The target is a YbjN domain-containing protein from Mycobacterium gordonae, and the sequence used here may be just one domain of it.

Target sequence: MTREDAVRLAQAALRAHGLPNSPGLNAQNYGGFDGWDGPVVFEYDPVRQMLTVLALCYRFRKPPRPGVIAGFQEEERRGTDTGGGAVEFRSDSGGLFLTRSYRHKTDPRRFVEETDELMRAARYWADEVLPNVADRVFGHDH

The binder is an antibody Fv, with residues numbered sequentially along each chain rather than by an antibody scheme.

Starting design: VH: EVQLVESGGGLVQPGGSLRLSCAASGLNIDNYHFRWVRQAPGKGLEWVSLILVIAENEYADSVKGRFIISRHNSKNILYLQMNSLRAEDTAVYFCARTGRSGSSDVWGQGTAVTVSA VL: DIQLTQSPSFLSASVGDRVTITCRASQGVSNKFAWYQQKPGRAPKLLIYAASSLQSGVPSRFSGSGSGTVFTLTISSLQPEDFATYYCQQAYRLLGTFGQGTKLEIK

Predicted complex (target, then binder):
């Protein structure tokens, strides 16, 4: 998709979340908002012509142990609902995200629905999945 | 599990200042939105301030410019700095975690603030 | 600002009654809507979030319905522990405006 297509999608999501006057993406090709279910980031890659939506599950204060990230990846493989996204850890921010990428023209209404699904799933991961993964990684009886 | 405990309430004269604290346990506060909500004696609930994960903080018009919400992530404490206090600020102040659809699912038990001469 | 008006402001009912409380918003709030219970001297307790979703640990006799501008809280069979003040809340905009409250008392 073109940058203009990505801007239109980002603006549609921001408008749906009470930000009708947003430019969608900044000059560095980032956008986002702080939703009730958590922060969302829009990231446009002009080389790949790809828009990525990142819903924050959890931001670590220190780099997590490798077993923690692997535990989240295993939970995804077990079929825990990711809202149509994939588990991704970004070491530069310390953030664990659910991510969804868009390469093709997408209906703005569908994009907003899929963004909301991703956000709800990220909230579920933060509240329900994270404690279960911590229990498995640290070996506690619960 | 997740608990919020407010402190720092008390008696203060009009024009004075007070700092409320909300100590959190069972979560890292830097990952959640939080509200301060107040309730004057015999009255309803009134939102005061909102602190977001990444966006700017928000305030009720009645406290804007006088109150400052903040957080100390390593101490796991939220703050409400209250300046230029008025009699109408007299209330019990609650901190609350804010989440699904903007609802507040975890509340502290509140701390009482009385502003009188 | 979005204003919420609860009706009734006061309700007297007997144990076993079906009770309905209505909240009207001055503009549409989508599903960004919640109901709380508060007993004297205590913090509010979340009952319903997202207009109709029951919070974990809340008895199934509580239900929420509505969309847009009109929302209802229903208690299907009133119990002695349900006598409290009930608040609606919108979180579509304006950082979470509350209704004025509905006090529910034993008849």
């Amino acid at each position: 998709m073109t940058r203009e297509d990505a801007v239109r999608l980002a603006q549609a999501a921001l408008r749906a979340h009470g930000l009708p006057n947003s430019p969608g993406l900044n000059a560095q090709n980032y956008g986002g908002f702080d939703g009730w279910d958590g922060p969302v980031v829009f990231e446009y890659d002009p080389v790949r012509q790809m828009l990525t939506v990142l819903a924050l599950c959890y931001r670590f204060r220190k780099p997590p142990r490798p077993g923690v990230i692997a535990g989240f990846q295993e939970e995804e493989r077990r079929g825990t609902d990711t809202g149509g996204g994939a588990v991704e850890f970004r070491s530069d921010s310390g953030g664990l995200f659910l991510t969804r990428s868009y390469r093709h023209k997408t209906d703005p209404r569908r994009f907003v629905e899929e963004t909301d699904e991703l956000m709800r799933a990220a909230r579920y991961w933060a509240d329900e999945v994270l404690p279960n993964v911590a229990d498995r990684v640290f070996g506690h009886d619960h | 599990e997740v608990q919020l405990v407010e402190s720092g309430g008390g008696l203060v004269q009009p024009g004075g200042s007070l700092r409320l604290s909300c100590a959190a346990s069972g979560l890292n506060i830097d990952n959640y939105h939080f509200r301060w909500v107040r309730q004057a004696p015999g009255k309803g609930l009134e939102w005061v301030s909102l602190i977001l994960v990444i966006a700017e903080n928000e305030y009720a018009d009645s406290v804007k410019g006088r109150f400052i919400i903040s957080r100390h992530n390593s101490k796991n404490i939220l703050y409400l700095q209250m300046n230029s206090l008025r009699a109408e600020d007299t209330a019990v102040y609650f901190c609350a975690r804010t989440g699904r659809s903007g609802s507040s699912d975890v509340w502290g038990q509140g701390t009482a603030v009385t502003v009188s001469a | 600002d979005i204003q919420l008006t609860q009706s009734p402001s006061f309700l007297s009912a007997s144990v076993g009654d079906r009770v309905t409380i209505t909240c009207r918003a001055s503009q549409g709030v989508s599903n960004k809507f919640a109901w709380y219970q508060q007993k004297p001297g205590r913090a509010p307790k979340l009952l319903i979030y997202a207009a109709s979703s029951l919070q974990s640990g809340v008895p199934s006799r509580f239900s929420g319905s509505g969309s847009g501008t009109v929302f209802t809280l229903t208690i299907s069979s009133l119990q002695p522990e349900d006598f409290a003040t009930y608040y609606c809340q919108q979180a579509y905009r304006l950082l979470g405006t509350f209704g004025q409250g509905t006090k529910l008392e034993i008849k």

The site on the target centers on the strand and loop residues from G32 to V41, flanked by L19, Y58, R59, R61 and a helix bearing R123, D127 and E128. All structures here are computed, and every verdict on binding is a prediction from a modeled interface, not a measurement. Each mutant is built on the running best and compared with it.

What happens when heavy-chain S101D puts an acid into CDR-H3? The mutant ranks worse, so the starting design remains the running best. The serine only grazes the target's W36 and D37, and with aspartate the model cannot place the antibody reliably. A negative charge near D37 may be unwelcome, but there are no new contacts to check that against.

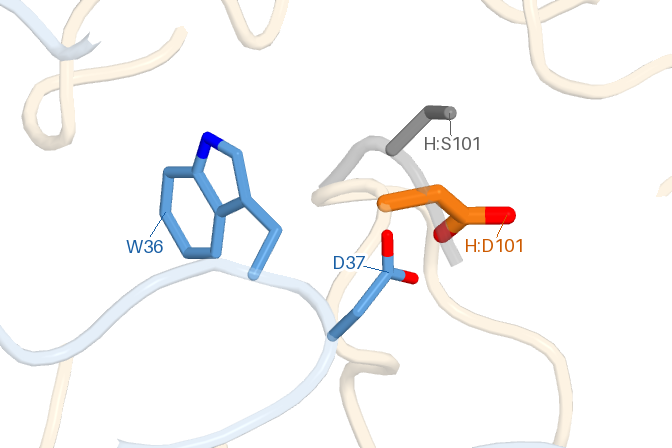
Heavy-chain S101D, laid onto the earlier design's pose near target W36 and D37, with the old side chain gray, the new one orange and target residues blue. In every panel, a dashed line is a polar contact in that particular model; a bond that most other predictions lack is treated as absent in the text.

How does the CDR-H1 pair heavy-chain N28D/H33Y fare? It is predicted to stabilize the complex greatly and becomes the running best. Heavy-chain D28 keeps the asparagine's hydrogen bond to target Y58 and its contact with R61, giving up packing on Y58 while adding a salt bridge to R61. Heavy-chain Y33, like the histidine, lies against target D34 and W36 and hydrogen-bonds to the G35 backbone, but it also reaches G38 and forms a hydrogen bond with D34. Nearby, heavy-chain I54 picks up target G32. An acid beside an arginine and a longer, hydroxyl-bearing ring beside an aspartate both make chemical sense, though neither can be credited separately.

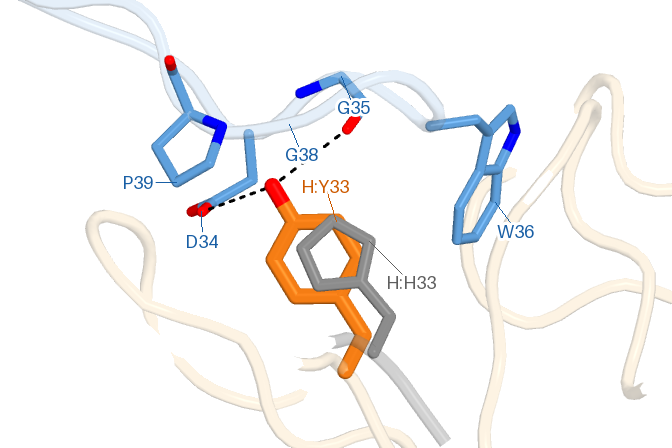
Heavy-chain H33Y with target D34, G35, W36, G38 and P39.

What follows from shortening a CDR-H2 side chain with heavy-chain I54A? By the model, this mutant is far less likely to bind. The isoleucine rests on target G32, F33, D34 and P39, and its backbone hydrogen-bonds to D34. Alanine yields no dependable pose. It could in principle make the same backbone bond, so the likely loss is the nonpolar bulk that covers this patch.

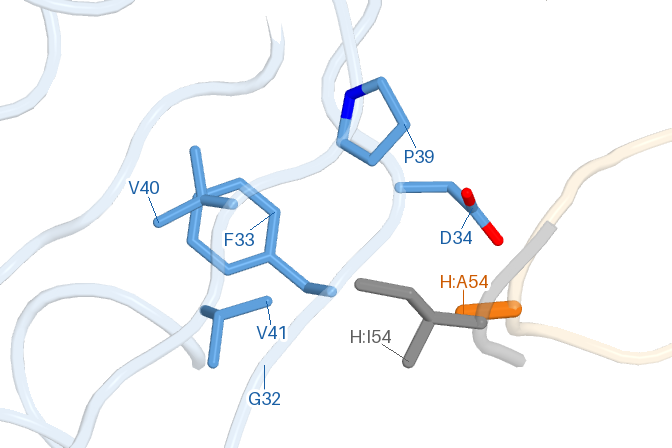
Heavy-chain I54A with target G32, F33, D34, P39, V40 and V41.

What does proline do in CDR-H3, as heavy-chain G99P? It ranks far worse. The glycine hardly meets target W36, yet replacing it leaves the model without a credible arrangement of the complex. Lost contacts cannot explain this. The loop may need a backbone shape that glycine allows and proline's ring forbids.

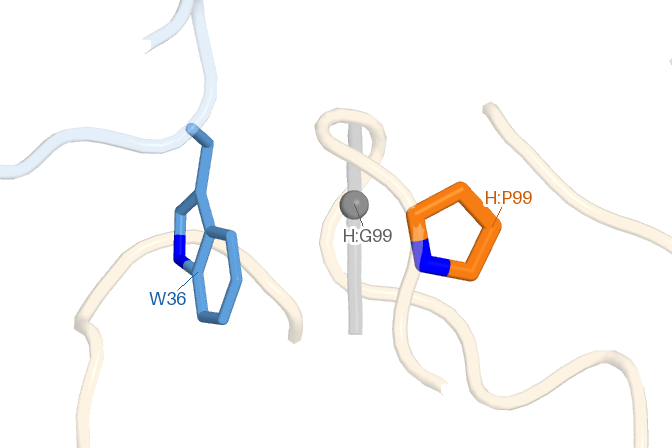
Heavy-chain G99P beside target W36.

And what does proline do in CDR-H1, as heavy-chain Y33P? The substitution is predicted to destabilize the complex severely. The tyrosine hydrogen-bonds to target D34 and the G35 backbone and sits against D34, W36 and G38, whereas the mutant has no trustworthy pose. Proline lacks the reach and the hydrogen-bonding groups of both histidine and tyrosine, and it may also distort the loop.

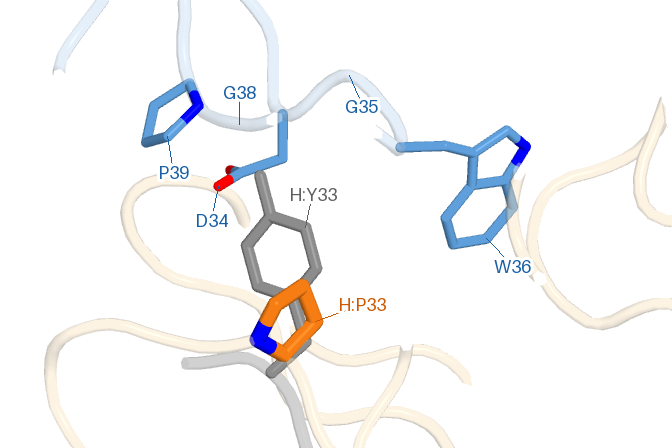
Heavy-chain Y33P with target D34, G35, W36, G38 and P39.

How does the model judge heavy-chain A55M in CDR-H2? The mutant is predicted to be more likely to bind and takes over as the running best. The alanine offers only a backbone hydrogen bond to target D34. Methionine keeps that bond and extends onto L19, F33 and D34, plausibly because a flexible, nonpolar chain settles well against leucine and phenylalanine. Heavy-chain R100 also gains a salt bridge to target E128, so some of the benefit may be indirect.

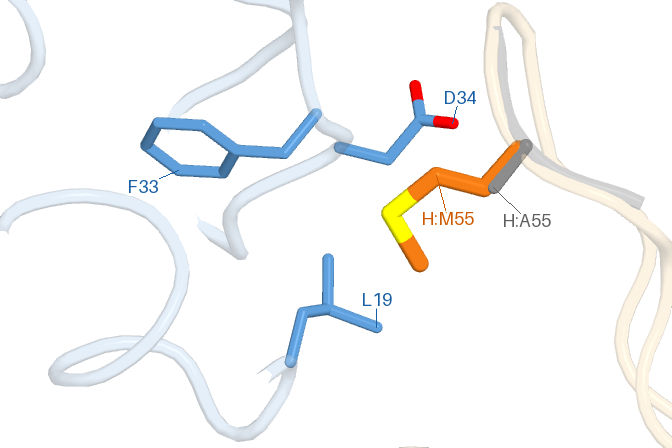
Heavy-chain A55M with target L19, F33 and D34.

What comes of combining heavy-chain L52I in CDR-H2 with light-chain A91R in CDR-L3? The pair ranks far worse. Heavy-chain I52 touches target D34 just as the leucine does. Light-chain R91 keeps the alanine's backbone hydrogen bond to target W36 but no longer packs against it. Heavy-chain Y33 and L50 also lose W36, and heavy-chain N31 loses its packing on target R59, while light-chain L94 gains D34. A long, charged arginine may crowd the space around the tryptophan, but the branched isoleucine could share the blame.

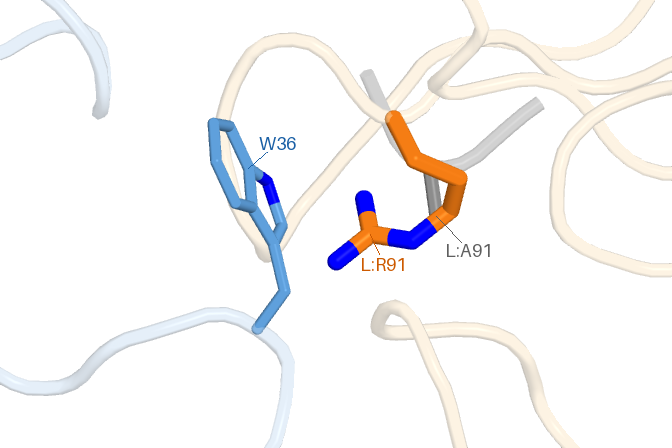
Light-chain A91R beside target W36.

Where does heavy-chain I54T, together with light-chain L94P in CDR-L3, leave the design? The model makes it less likely to bind. Threonine keeps the backbone hydrogen bond to target D34 and adds another bond to that residue, but gives up all the isoleucine's packing on G32, F33, D34 and P39. Light-chain L94 leans on target W36, while the proline makes no lasting contact. The bond from heavy-chain Y33 to target D34 and the bridge from heavy-chain R100 to target E128 disappear too. The result agrees with I54A in suggesting that position 54 needs nonpolar bulk, although the proline's share is unknown.

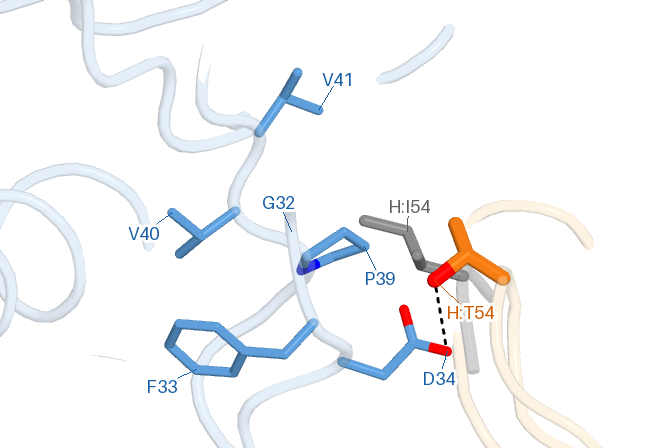
Heavy-chain I54T with target G32, F33, D34, P39, V40 and V41.

What does heavy-chain S101D do on the present running best? Here it is predicted to destabilize the complex sharply. The serine just brushes target W36, while the aspartate forms a salt bridge with R123, and heavy-chain R100 gains contacts with target D37 and G38. Meanwhile, heavy-chain Y33 loses its packing on target W36 and G38, and heavy-chain L50 loses W36. The acid seems to unsettle its surroundings by more than a salt bridge repays, and it now ranks below serine in both backgrounds.

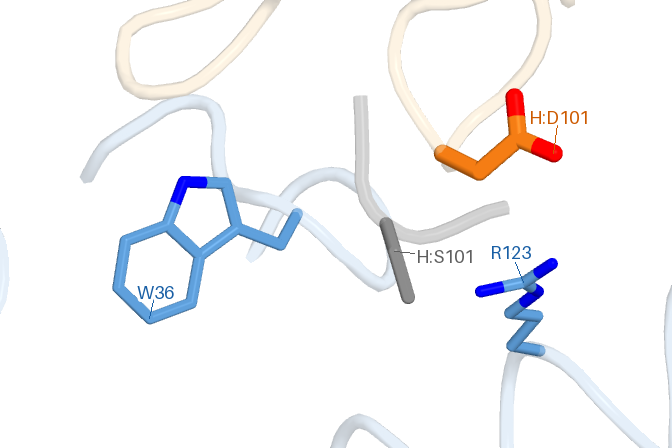
Heavy-chain S101D with target W36 and R123.

What is the effect of heavy-chain M55R, which swaps one long side chain for another? The mutant ranks worse. Arginine still reaches target L19 and keeps the backbone hydrogen bond to D34, but the methionine's packing on F33 and D34 is gone, and no salt bridge with D34 appears. Taken with alanine, this suggests that the position rewards nonpolar coverage more than length alone.

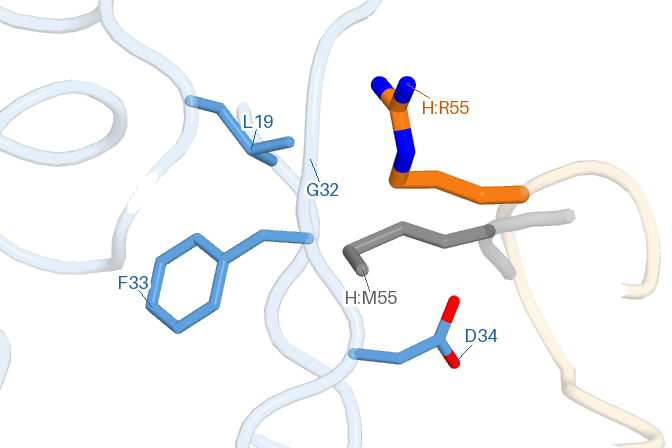
Heavy-chain M55R with target L19, G32, F33 and D34.

What happens when heavy-chain D30G removes a side chain from CDR-H1? The ranking is essentially unchanged, and the running best keeps its aspartate. D30 lies against target R61 and forms a salt bridge with it, whereas glycine has no persistent contact. Heavy-chain D28 also loses its bond to target Y58 and its packing on R61, and heavy-chain framework residue N76 loses its bond to R61. These losses do not explain a level result, though the remaining salt bridge from D28 may be enough for that arginine.

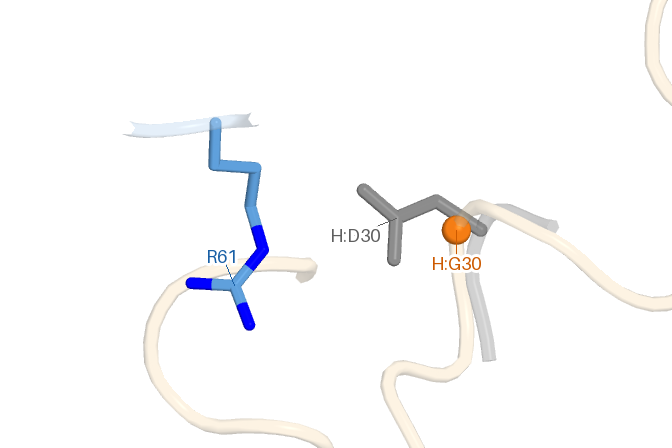
Heavy-chain D30G beside target R61.

How does heavy-chain N31Q/R100Y, spanning CDR-H1 and CDR-H3, compare? Binding becomes far less likely in the model. Glutamine preserves the asparagine's packing on target Y58 and R59 and its hydrogen bond to the R59 backbone, though heavy-chain D30 stops packing on target R61. Heavy-chain R100, despite lying near the target's like-charged R123, forms salt bridges with D127 and E128. Tyrosine abandons both and rests on D37. The lost charge pairing is a natural suspect, but this mutant alone cannot separate the two substitutions.

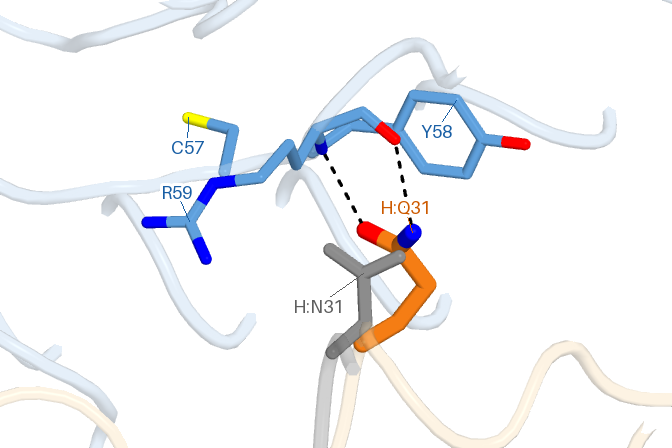
Heavy-chain N31Q with target C57, Y58 and R59.

What, then, does heavy-chain N31Q do by itself? It ranks worse, though by less than the pair. Glutamine keeps contact with target Y58 and the bond to the R59 backbone, but here loses the packing on R59, and heavy-chain D30 again slips off target R61. The extra methylene probably fits less neatly. The milder drop implies that R100Y adds a cost of its own.

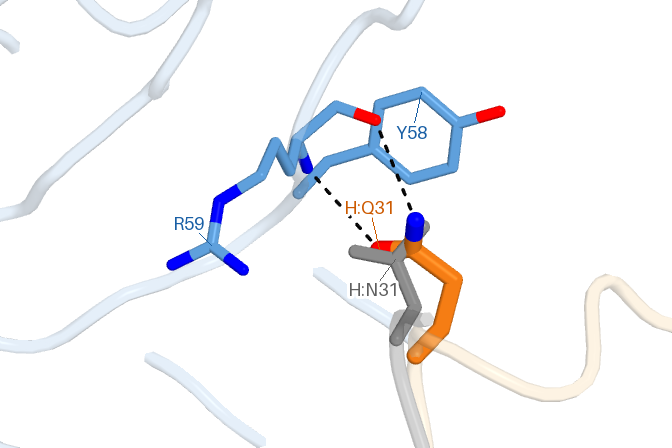
Heavy-chain N31Q with target Y58 and R59.

What results from making a CDR-H2 residue polar with heavy-chain V53N? The substitution is predicted to stabilize the complex, and this mutant becomes the running best. Asparagine, like valine, packs on target P39 and bonds to D34 through its backbone, so its own contacts do not explain the gain. Elsewhere, new backbone hydrogen bonds link heavy-chain S101 to target D37, and both heavy-chain G102 and light-chain Y92 to target W36. Heavy-chain Y33, L50 and T98 stop packing on W36. The loops may be resettling around the tryptophan, which also cautions against blaming earlier drops solely on lost W36 packing.

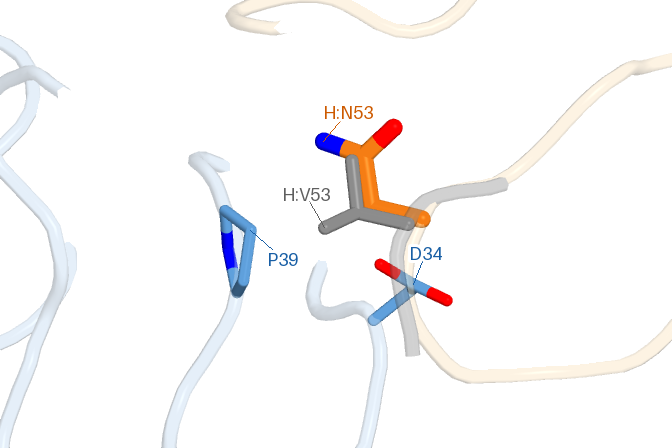
Heavy-chain V53N with target D34 and P39.

The best design overall carries heavy-chain N28D/H33Y/V53N/A55M and an unchanged light chain. It ranks far better than the start, and its interface is predicted with confidence.

Final design: VH: EVQLVESGGGLVQPGGSLRLSCAASGLDIDNYYFRWVRQAPGKGLEWVSLILNIMENEYADSVKGRFIISRHNSKNILYLQMNSLRAEDTAVYFCARTGRSGSSDVWGQGTAVTVSA VL: DIQLTQSPSFLSASVGDRVTITCRASQGVSNKFAWYQQKPGRAPKLLIYAASSLQSGVPSRFSGSGSGTVFTLTISSLQPEDFATYYCQQAYRLLGTFGQGTKLEIK

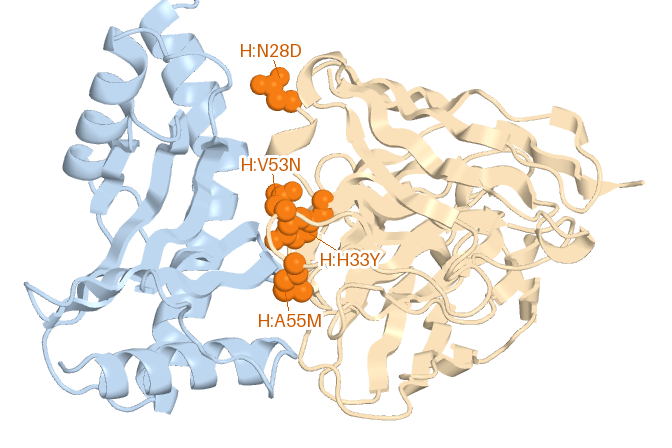
The whole final complex, with the target pale blue, the binder pale orange and side chains that differ from the start shown as orange spheres.

The predictions favor a binder that grips the target's G32 to P39 stretch. Heavy-chain positions 53 to 55 all address target D34 through their backbones, with asparagine preferred over valine at 53 and the nonpolar I54 and M55 covering target L19, G32, F33 and P39. Heavy-chain Y33 supplies a ring and hydrogen bonds along the same stretch, and is favored together with D28, an acid facing target R61. The short amide of heavy-chain N31 suits target Y58 and R59, and the positive charge of heavy-chain R100 suits target D127 and E128, while heavy-chain D30 appears dispensable. Target W36 is held by light-chain K32, A91, Y92 and L94 and by the CDR-H3 backbone.

On the heavy chain, the predictions argue against proline at 33 or 99, a small side chain at 54, arginine at 55, glutamine at 31 and aspartate at 101. Heavy-chain L52I, I54T and R100Y and light-chain A91R and L94P also call for caution, although each appears only as part of a pair.